The binder covered a surface of a Sphingobium DOMON-like domain-containing protein where a β-strand and neighbouring loops presented hydrophobic side chains, exposed backbone groups and a few charges.

The target sequence was: MEVQLVRHPISPVPAIEGIRVQASRPTEVRLSLKFIVTGDISSIVVPGLTPTEGRADDLWQTTCFEAFVRRPDGDQYVEFNFSPSTQWAAYVFDGYRMGRRNLGTATMPRFDIRAGGDAFELGVVLDLADTVNGWRSGDLLLGLSAVIETQNRQKSYWALKHPPGDPDFHHGDCFAAVLRAPGAA

The starting design, a helical minibinder of 67 residues, was: MLNRFIEQYLEQALEVLREVGLEEVAEELEEAREKVGDEEEIREFFSFVAQAFQAALRLRRAQRAAQ

Modelled complex:
């Protein structure tokens, strides 16, 4: 599927024209995402030199791409964060912002980063194995979002949907896409 | 001319390349930067930068693990 992210109205109007996401679930346990940012990308802060490509916290404080996954009939969800620096995070929650902990069985995403004159693409392939029991057999709900920091230190917030009020990517309304179980029409 | 997004990424790659002792690769990137003209060359150059950066990060992790 391909979807377009919506800029939160509290966000300043950046030089970014839009953010599209291509998403697919090629197997029961594999998620493929490509975030496509178009416009004047020269204003975007690329997160600084951090330790190795690897797991890190607080990636959302600057330019960061995110995916949230849950079952339609449960409260537990997983949040993935992806940095252009190839750092990443994976957290599991027992309910809305509750019980956050590292998803200890998560493995490093496979990154494919591309850039040109007026576009930047961040591709990731995730392994959902051992994420949560029972997730392999059914449809999953997907939230997609991004934080874009610009050189003037302003941030814009992008998601499939925005609840009323401040940006809140964890809100149930944000899980607005469906990843069909493989083999379904 | 490279946009600032690509320049920031390149600067980070050069720093790590030099930290891990890959000065010749860093010099190749700087030389390649000077020759980039059209859109296809920009994309190819960025691919080279991204590969070099990932290799440098892997080497840095290995060096730190061995110390």
């Amino acid at each position: 599927m391909e979807v377009q992210l919506v800029r939160h109205p509290i966000s300043p109007v950046p030089a970014i024209e839009g953010i599209r996401v291509q998403a697919s679930r090629p197997t029961e346990v594999r998620l493929s995402l490509k975030f496509i940012v178009t416009g004047d990308i020269s204003s975007i802060v690329v997160p600084g030199l951090t330790p190795t490509e690897g797991r890190a916290d607080d990636l959302w404080q600057t330019t960061c791409f995110e995916a949230f996954v849950r079952r339609p009939d449960g409260d537990q969800y997983v949040e993935f964060n992806f940095s252009p620096s190839t750092q990443w995070a994976a957290y599991v929650f027992d309910g809305y912002r509750m019980g956050r902990r590292n998803l200890g069985t998560a493995t490093m995403p496979r990154f494919d980063i591309r850039a040109g004159g007026d576009a930047f693409e961040l591709g990731v392939v995730l392994d959902l194995a051992d994420t949560v029991n029972g997730w392999r057999s059914g449809d999953l709900l997907l939230g997609l979002s991004a934080v874009i920091e610009t050189q003037n230190r302003q941030k814009s917030y992008w998601a499939l949907k925005h609840p009323p009020g401040d940006p809140d990517f964890h809100h149930g309304d944000c899980f607005a896409a469906v990843l069909r179980a493989p083999g379904a029409a | 001319m490279l946009n600032r997004f690509i320049e920031q990424y390149l600067e980070q790659a050069l720093e790590v390349l030099r930290e891990v002792g890959l000065e010749e690769v860093a010099e190749e990137l700087e030389e390649a930067r000077e020759k980039v003209g059209d859109e296809e060359e920009i994309r190819e150059f960025f691919s080279f930068v991204a590969q070099a950066f990932q290799a440098a990060l892997r080497l840095r992790r290995a060096q730190r693990a061995a110390q």

In the binder's first helix, F5 sat among target I41, I44, V46, A115 and F120, while its third helix ran along target residues 113 to 117. All structures were computed, and each substitution's effect was inferred from the predicted interface rather than measured. Each step started from the best design so far, called the working design.

Step 1 combined Q8L and L57Y. Binder Q8 had packed against target V46 and hydrogen-bonded to the backbone of I44 and V46, while binder L57 had grazed target E53, S85 and T86. Set against the working design, the variant was predicted to be a weaker binder and was dropped. It adopted a different pose, with L8 on target I113 and Y57 on target G117. Leucine cannot make glutamine's side-chain hydrogen bonds, which may have helped fix the original pose.

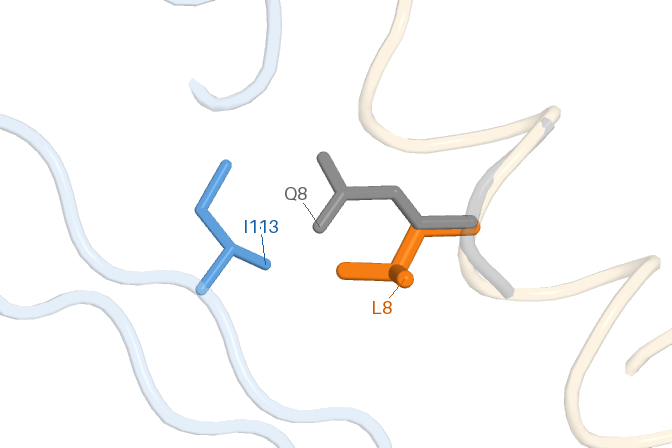
Q8L beside target I113, with the old binder laid onto the new pose (old side chain gray, new one orange, target residues blue). Here and below, any dashes link polar atoms that lie close in one sampled model; only those that persist from model to model count as bonds in the text.

Step 2 paired Q8T, at the same backbone-binding glutamine, with R43N, whose arginine had rested on target G116. The prediction was that this variant might well bind less tightly, and it was set aside. No reliable pose emerged. Both new side chains were shorter and perhaps could not reach the target, though their effects were not separated.

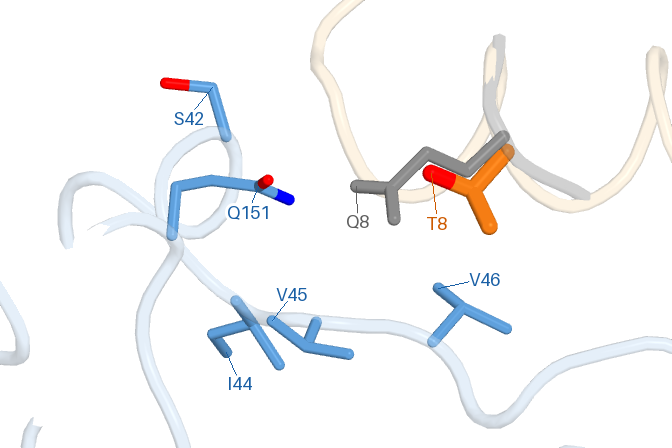
Q8T near target S42, I44, V45, V46 and Q151, with the variant laid onto the earlier pose.

Step 3 introduced Y9W, replacing a tyrosine that lay against target I113 and hydrogen-bonded to the backbone of P84. The predicted outcome for binding was a large decline, so Y9 stayed. The variant could not be placed with confidence. Tryptophan lacks the hydroxyl, and its larger ring may have been too bulky for this space.

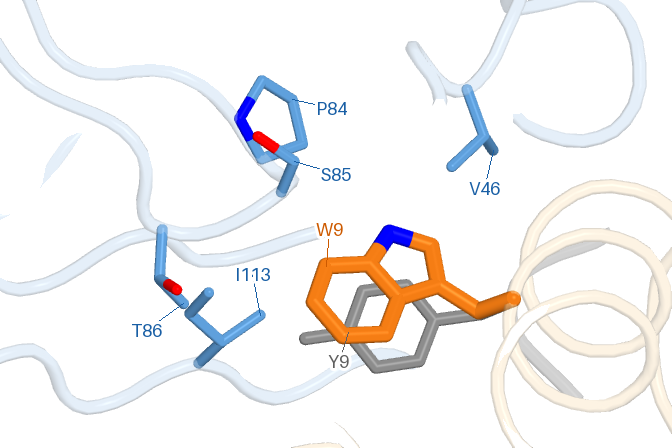
Y9W with target V46, P84, S85, T86 and I113.

Step 4 made I6M and Q8R in the first helix, where I6 had touched target A115 and G116 and Q8 had held the backbone of target I44 and V46. Modelled binding was, tentatively, much reduced, and neither substitution was kept. The pose was uncertain. Long, flexible side chains may have fitted these backbone-rich surfaces poorly, but either could have been responsible.

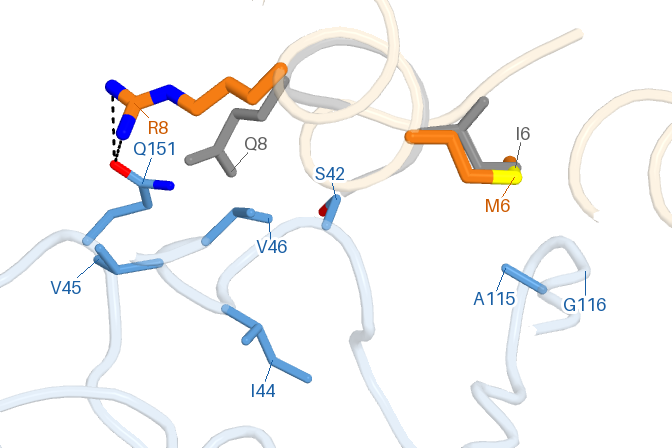
I6M and Q8R with target residues including I44, V46, A115 and G116.

Step 5 tested E39A in the third helix. The glutamate had contacted target G116 and hydrogen-bonded to the backbone of G117, close to the like charge of D118. The prediction classed the mutant as strongly affinity-reducing, and it was discarded. It had no dependable pose. Losing the glutamate's contacts apparently cost more than any relief from repulsion returned.

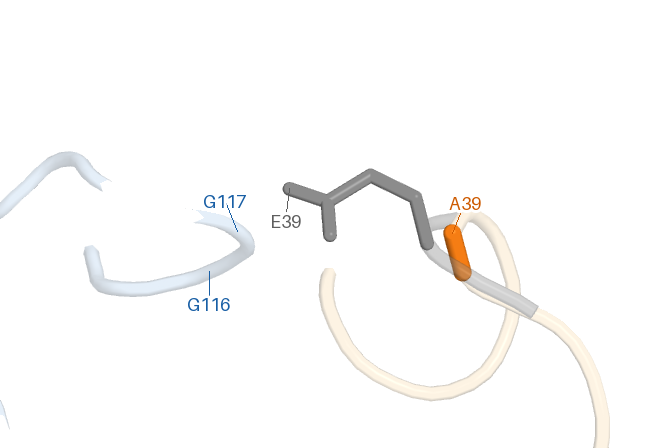
E39A beside target G116 and G117.

Step 6 made F46L, replacing a ring that lay across target I113, R114 and A115. Predicted binding dropped sharply, and F46 was retained. The variant's position was unresolved, but a broad, flat ring probably covered this strand better than a smaller, branched leucine could.

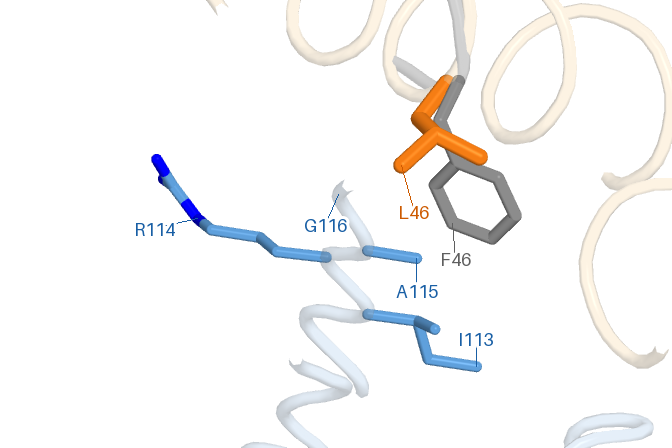
F46L against target I113 to G116, with the variant laid onto the earlier pose.

Step 7 joined E15D with E39Q. Binder E15 had no consistent partner, whereas E39 met the target's G116 and G117 loop. Compared with the working design, the variant was a weaker binder in the prediction and was rejected. No clear pose was found. Glutamine preserves glutamate's length but changes its charge and hydrogen bonding, and aspartate suits helices poorly, so either substitution could have contributed.

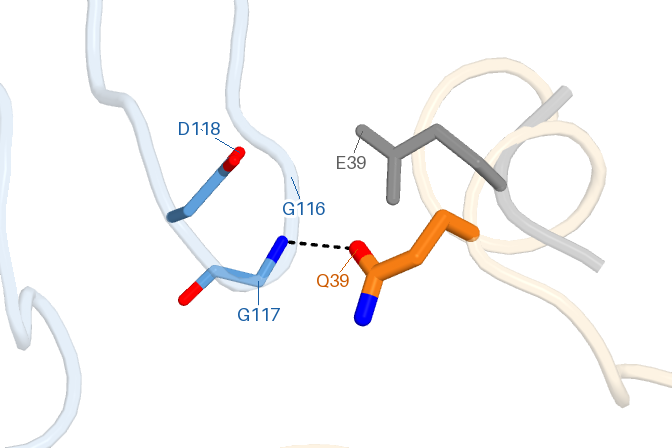
E39Q near target G116, G117 and D118.

Step 8 combined E39D, again at the glycine loop, with A50H, at a binder position lacking any persistent contact. The modelling suggested that the variant might well bind far less tightly, and it was abandoned. Its placement was again doubtful. Aspartate may have been too short to reach the loop, or histidine too large for its site.

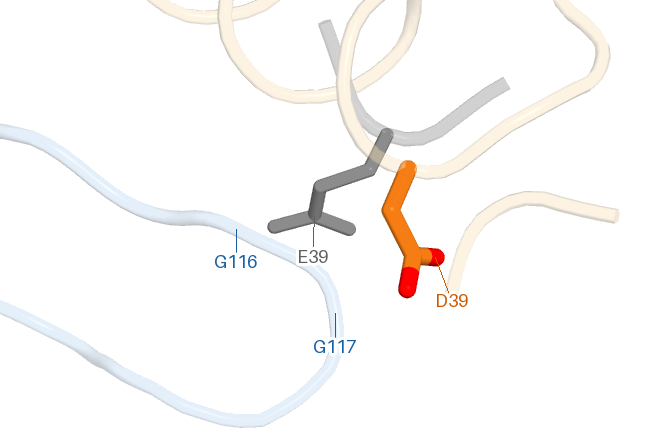
E39D beside target G116 and G117.

Step 9 introduced I42E and F53K in the third helix, where I42 had leaned on target G116 and F53 on target L49. The computed outcome for binding was an improvement, and both entered the working design. E42 still touched target G116 and added a hydrogen bond to the G117 backbone, while K53 only brushed target L49 and S85. Binder E39 shifted its packing from target G116 to G117, binder N3 and I6 lost contact with G116, and binder L57 settled against target E53. The new backbone bond may have helped secure the loop, although neither substitution was tested alone.

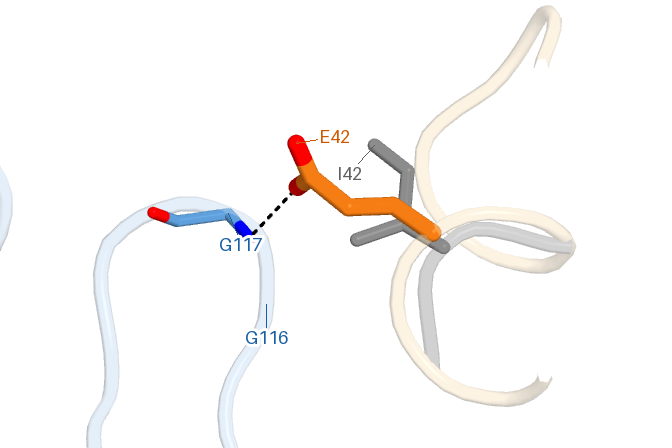
I42E beside target G116 and G117.

Step 10 made A50T, at a binder alanine that still had no regular partner. Predicted binding was tentatively improved, and the substitution was carried forward. The threonine made no consistent contact either, so the contacts did not explain the gain.

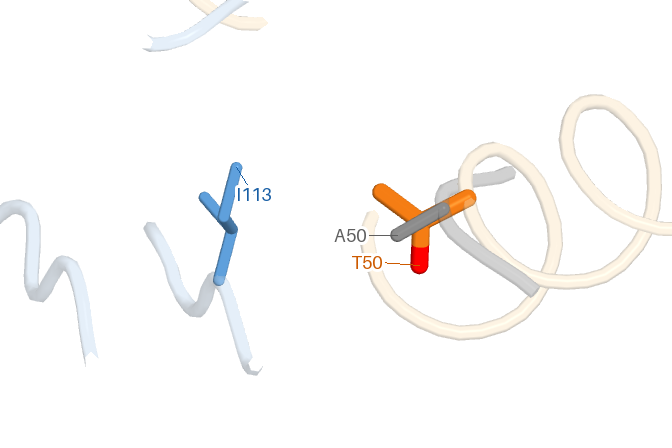
A50T near target I113.

Step 11 paired R43F with L57H, replacing residues that had rested on target G116 and E53, respectively. The mutant was classed as strongly affinity-reducing in the prediction and was not kept. F43 spread over target R114, A115 and G116, while H57 only skimmed target L49 and E53. The added packing evidently did not compensate, perhaps for the lost positive charge or for the looser contact at binder position 57.

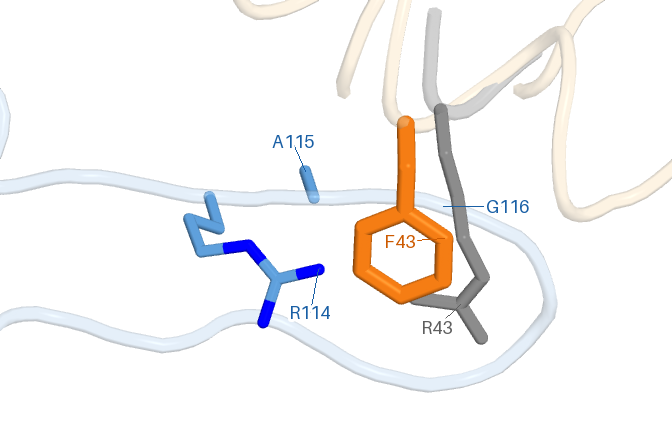
R43F with target R114, A115 and G116.

Step 12 made R43M and R60K. Binder R43 had touched target G116, and binder R60 had formed a salt bridge with target E53 and a hydrogen bond to the backbone of target T50. Expected binding fell steeply, so both arginines stayed. M43 scarcely reached target A115 and G116, K60 held no stable contact, and the first helix lost packing on target G48 and L49. Lysine kept the charge but may have lacked arginine's reach and hydrogen-bonding geometry; removing the charge at position 43 could also have mattered.

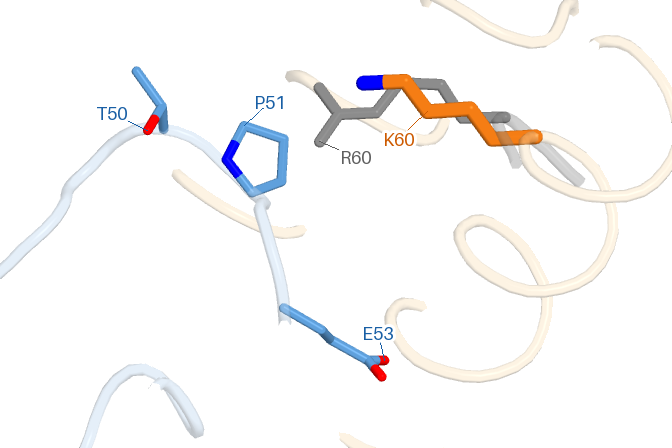
R60K near target T50, P51 and E53.

Step 13 combined I6Q and Y9L. Binder I6 had contacted target A115, while Y9 had packed against target V46 and P84 and hydrogen-bonded to the P84 backbone. Set against the working design, the variant was a stronger predicted binder and replaced it. Q6 kept the A115 contact and added a bond to its backbone, and L9 preserved the packing on V46 and P84. Binder R4 moved from target S42 to Q151 and F5 gained target P84, although N3 and Q8 lost backbone bonds to target G117 and I44. The tyrosine hydroxyl was thus dispensable here, suggesting that tryptophan's earlier problem was size.

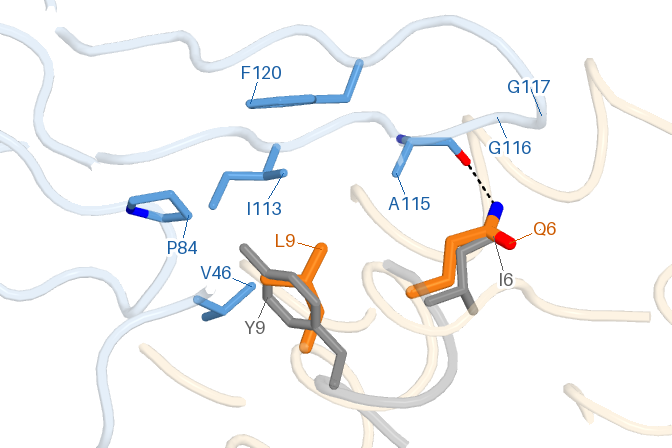
I6Q and Y9L with target residues including V46, P84, I113 and A115.

Step 14 made R43K and Q54N. By now binder R43 lay on target R114 and formed a salt bridge with E121, while binder Q54 packed against target F111 and bonded to its backbone. The variant was predicted to bind perhaps about as tightly, and the working design was left unchanged. K43 reproduced the arginine's contacts, N54 kept the hydrogen bond without the packing, and binder Q51 gained a bond to the same backbone. Conserving the charge and polar contacts probably explained the tolerance.

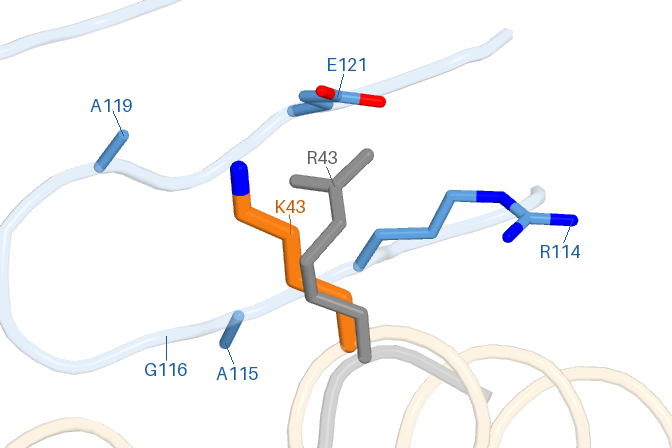
R43K with target R114, A115, G116, A119 and E121.

Step 15 introduced F5Y, at the ring enclosed by target I41, I44, V46, P84, A115 and F120. The modelled result for binding was a large decline, and F5 remained. The pose shifted: Y5 left target I41 and I44, reached L49 and I113, and hydrogen-bonded to the P84 backbone. Binder R4 lost target Q151, though R43 gained a salt bridge with target D118. The hydrophobic pocket probably could not accommodate the added hydroxyl.

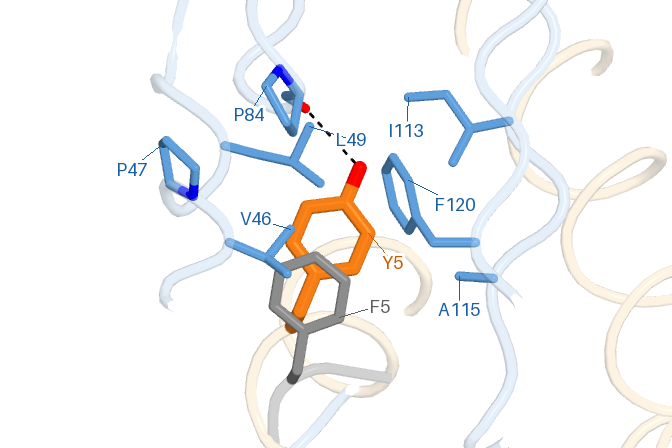
F5Y among target residues including V46, L49, P84, I113 and F120, with the old binder laid onto the new pose.

The best design carried I6Q, Y9L, I42E, A50T and F53K. It had a confidently modelled interface and was predicted to bind far better than the start.

Its sequence was: MLNRFQEQLLEQALEVLREVGLEEVAEELEEAREKVGDEEEEREFFSFVTQAKQAALRLRRAQRAAQ

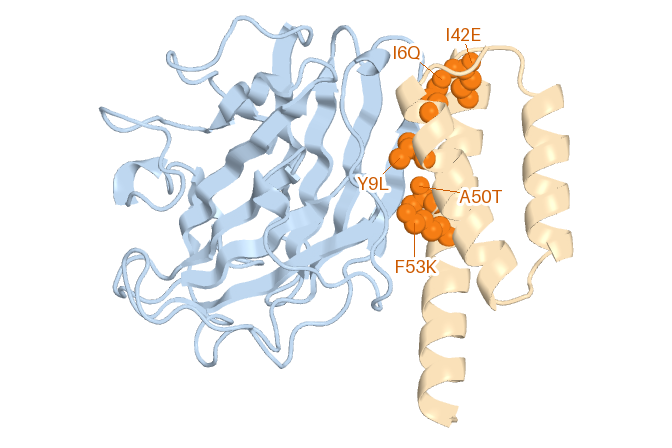
The final complex, with the target pale blue, the binder pale orange and side chains that differ from the start as orange spheres.

Overall, the predictions favored a hydrophobic centre on the binder: phenylalanine at position 5 in the target's pocket, phenylalanine at 46 over the strand, and leucine at 9, tested together with glutamine at 6. Around it they favored polar side chains able to reach target backbone, namely glutamines at 6 and 8 and glutamates at 39 and 42, although of these only position 39 was changed alone. In the final model, binder T50 packed against target F111 and D112 and bonded to the I113 backbone, while binder K53 bonded to target S85 and T86. Arginine or lysine suited position 43 near target E121, an amide suited 54, and arginine appeared preferable at 60. The predictions disfavored a hydroxyl on the ring at 5, tryptophan at 9, alanine at 39 and leucine at 46, along with every combination that replaced Q8 or removed the charge at 43.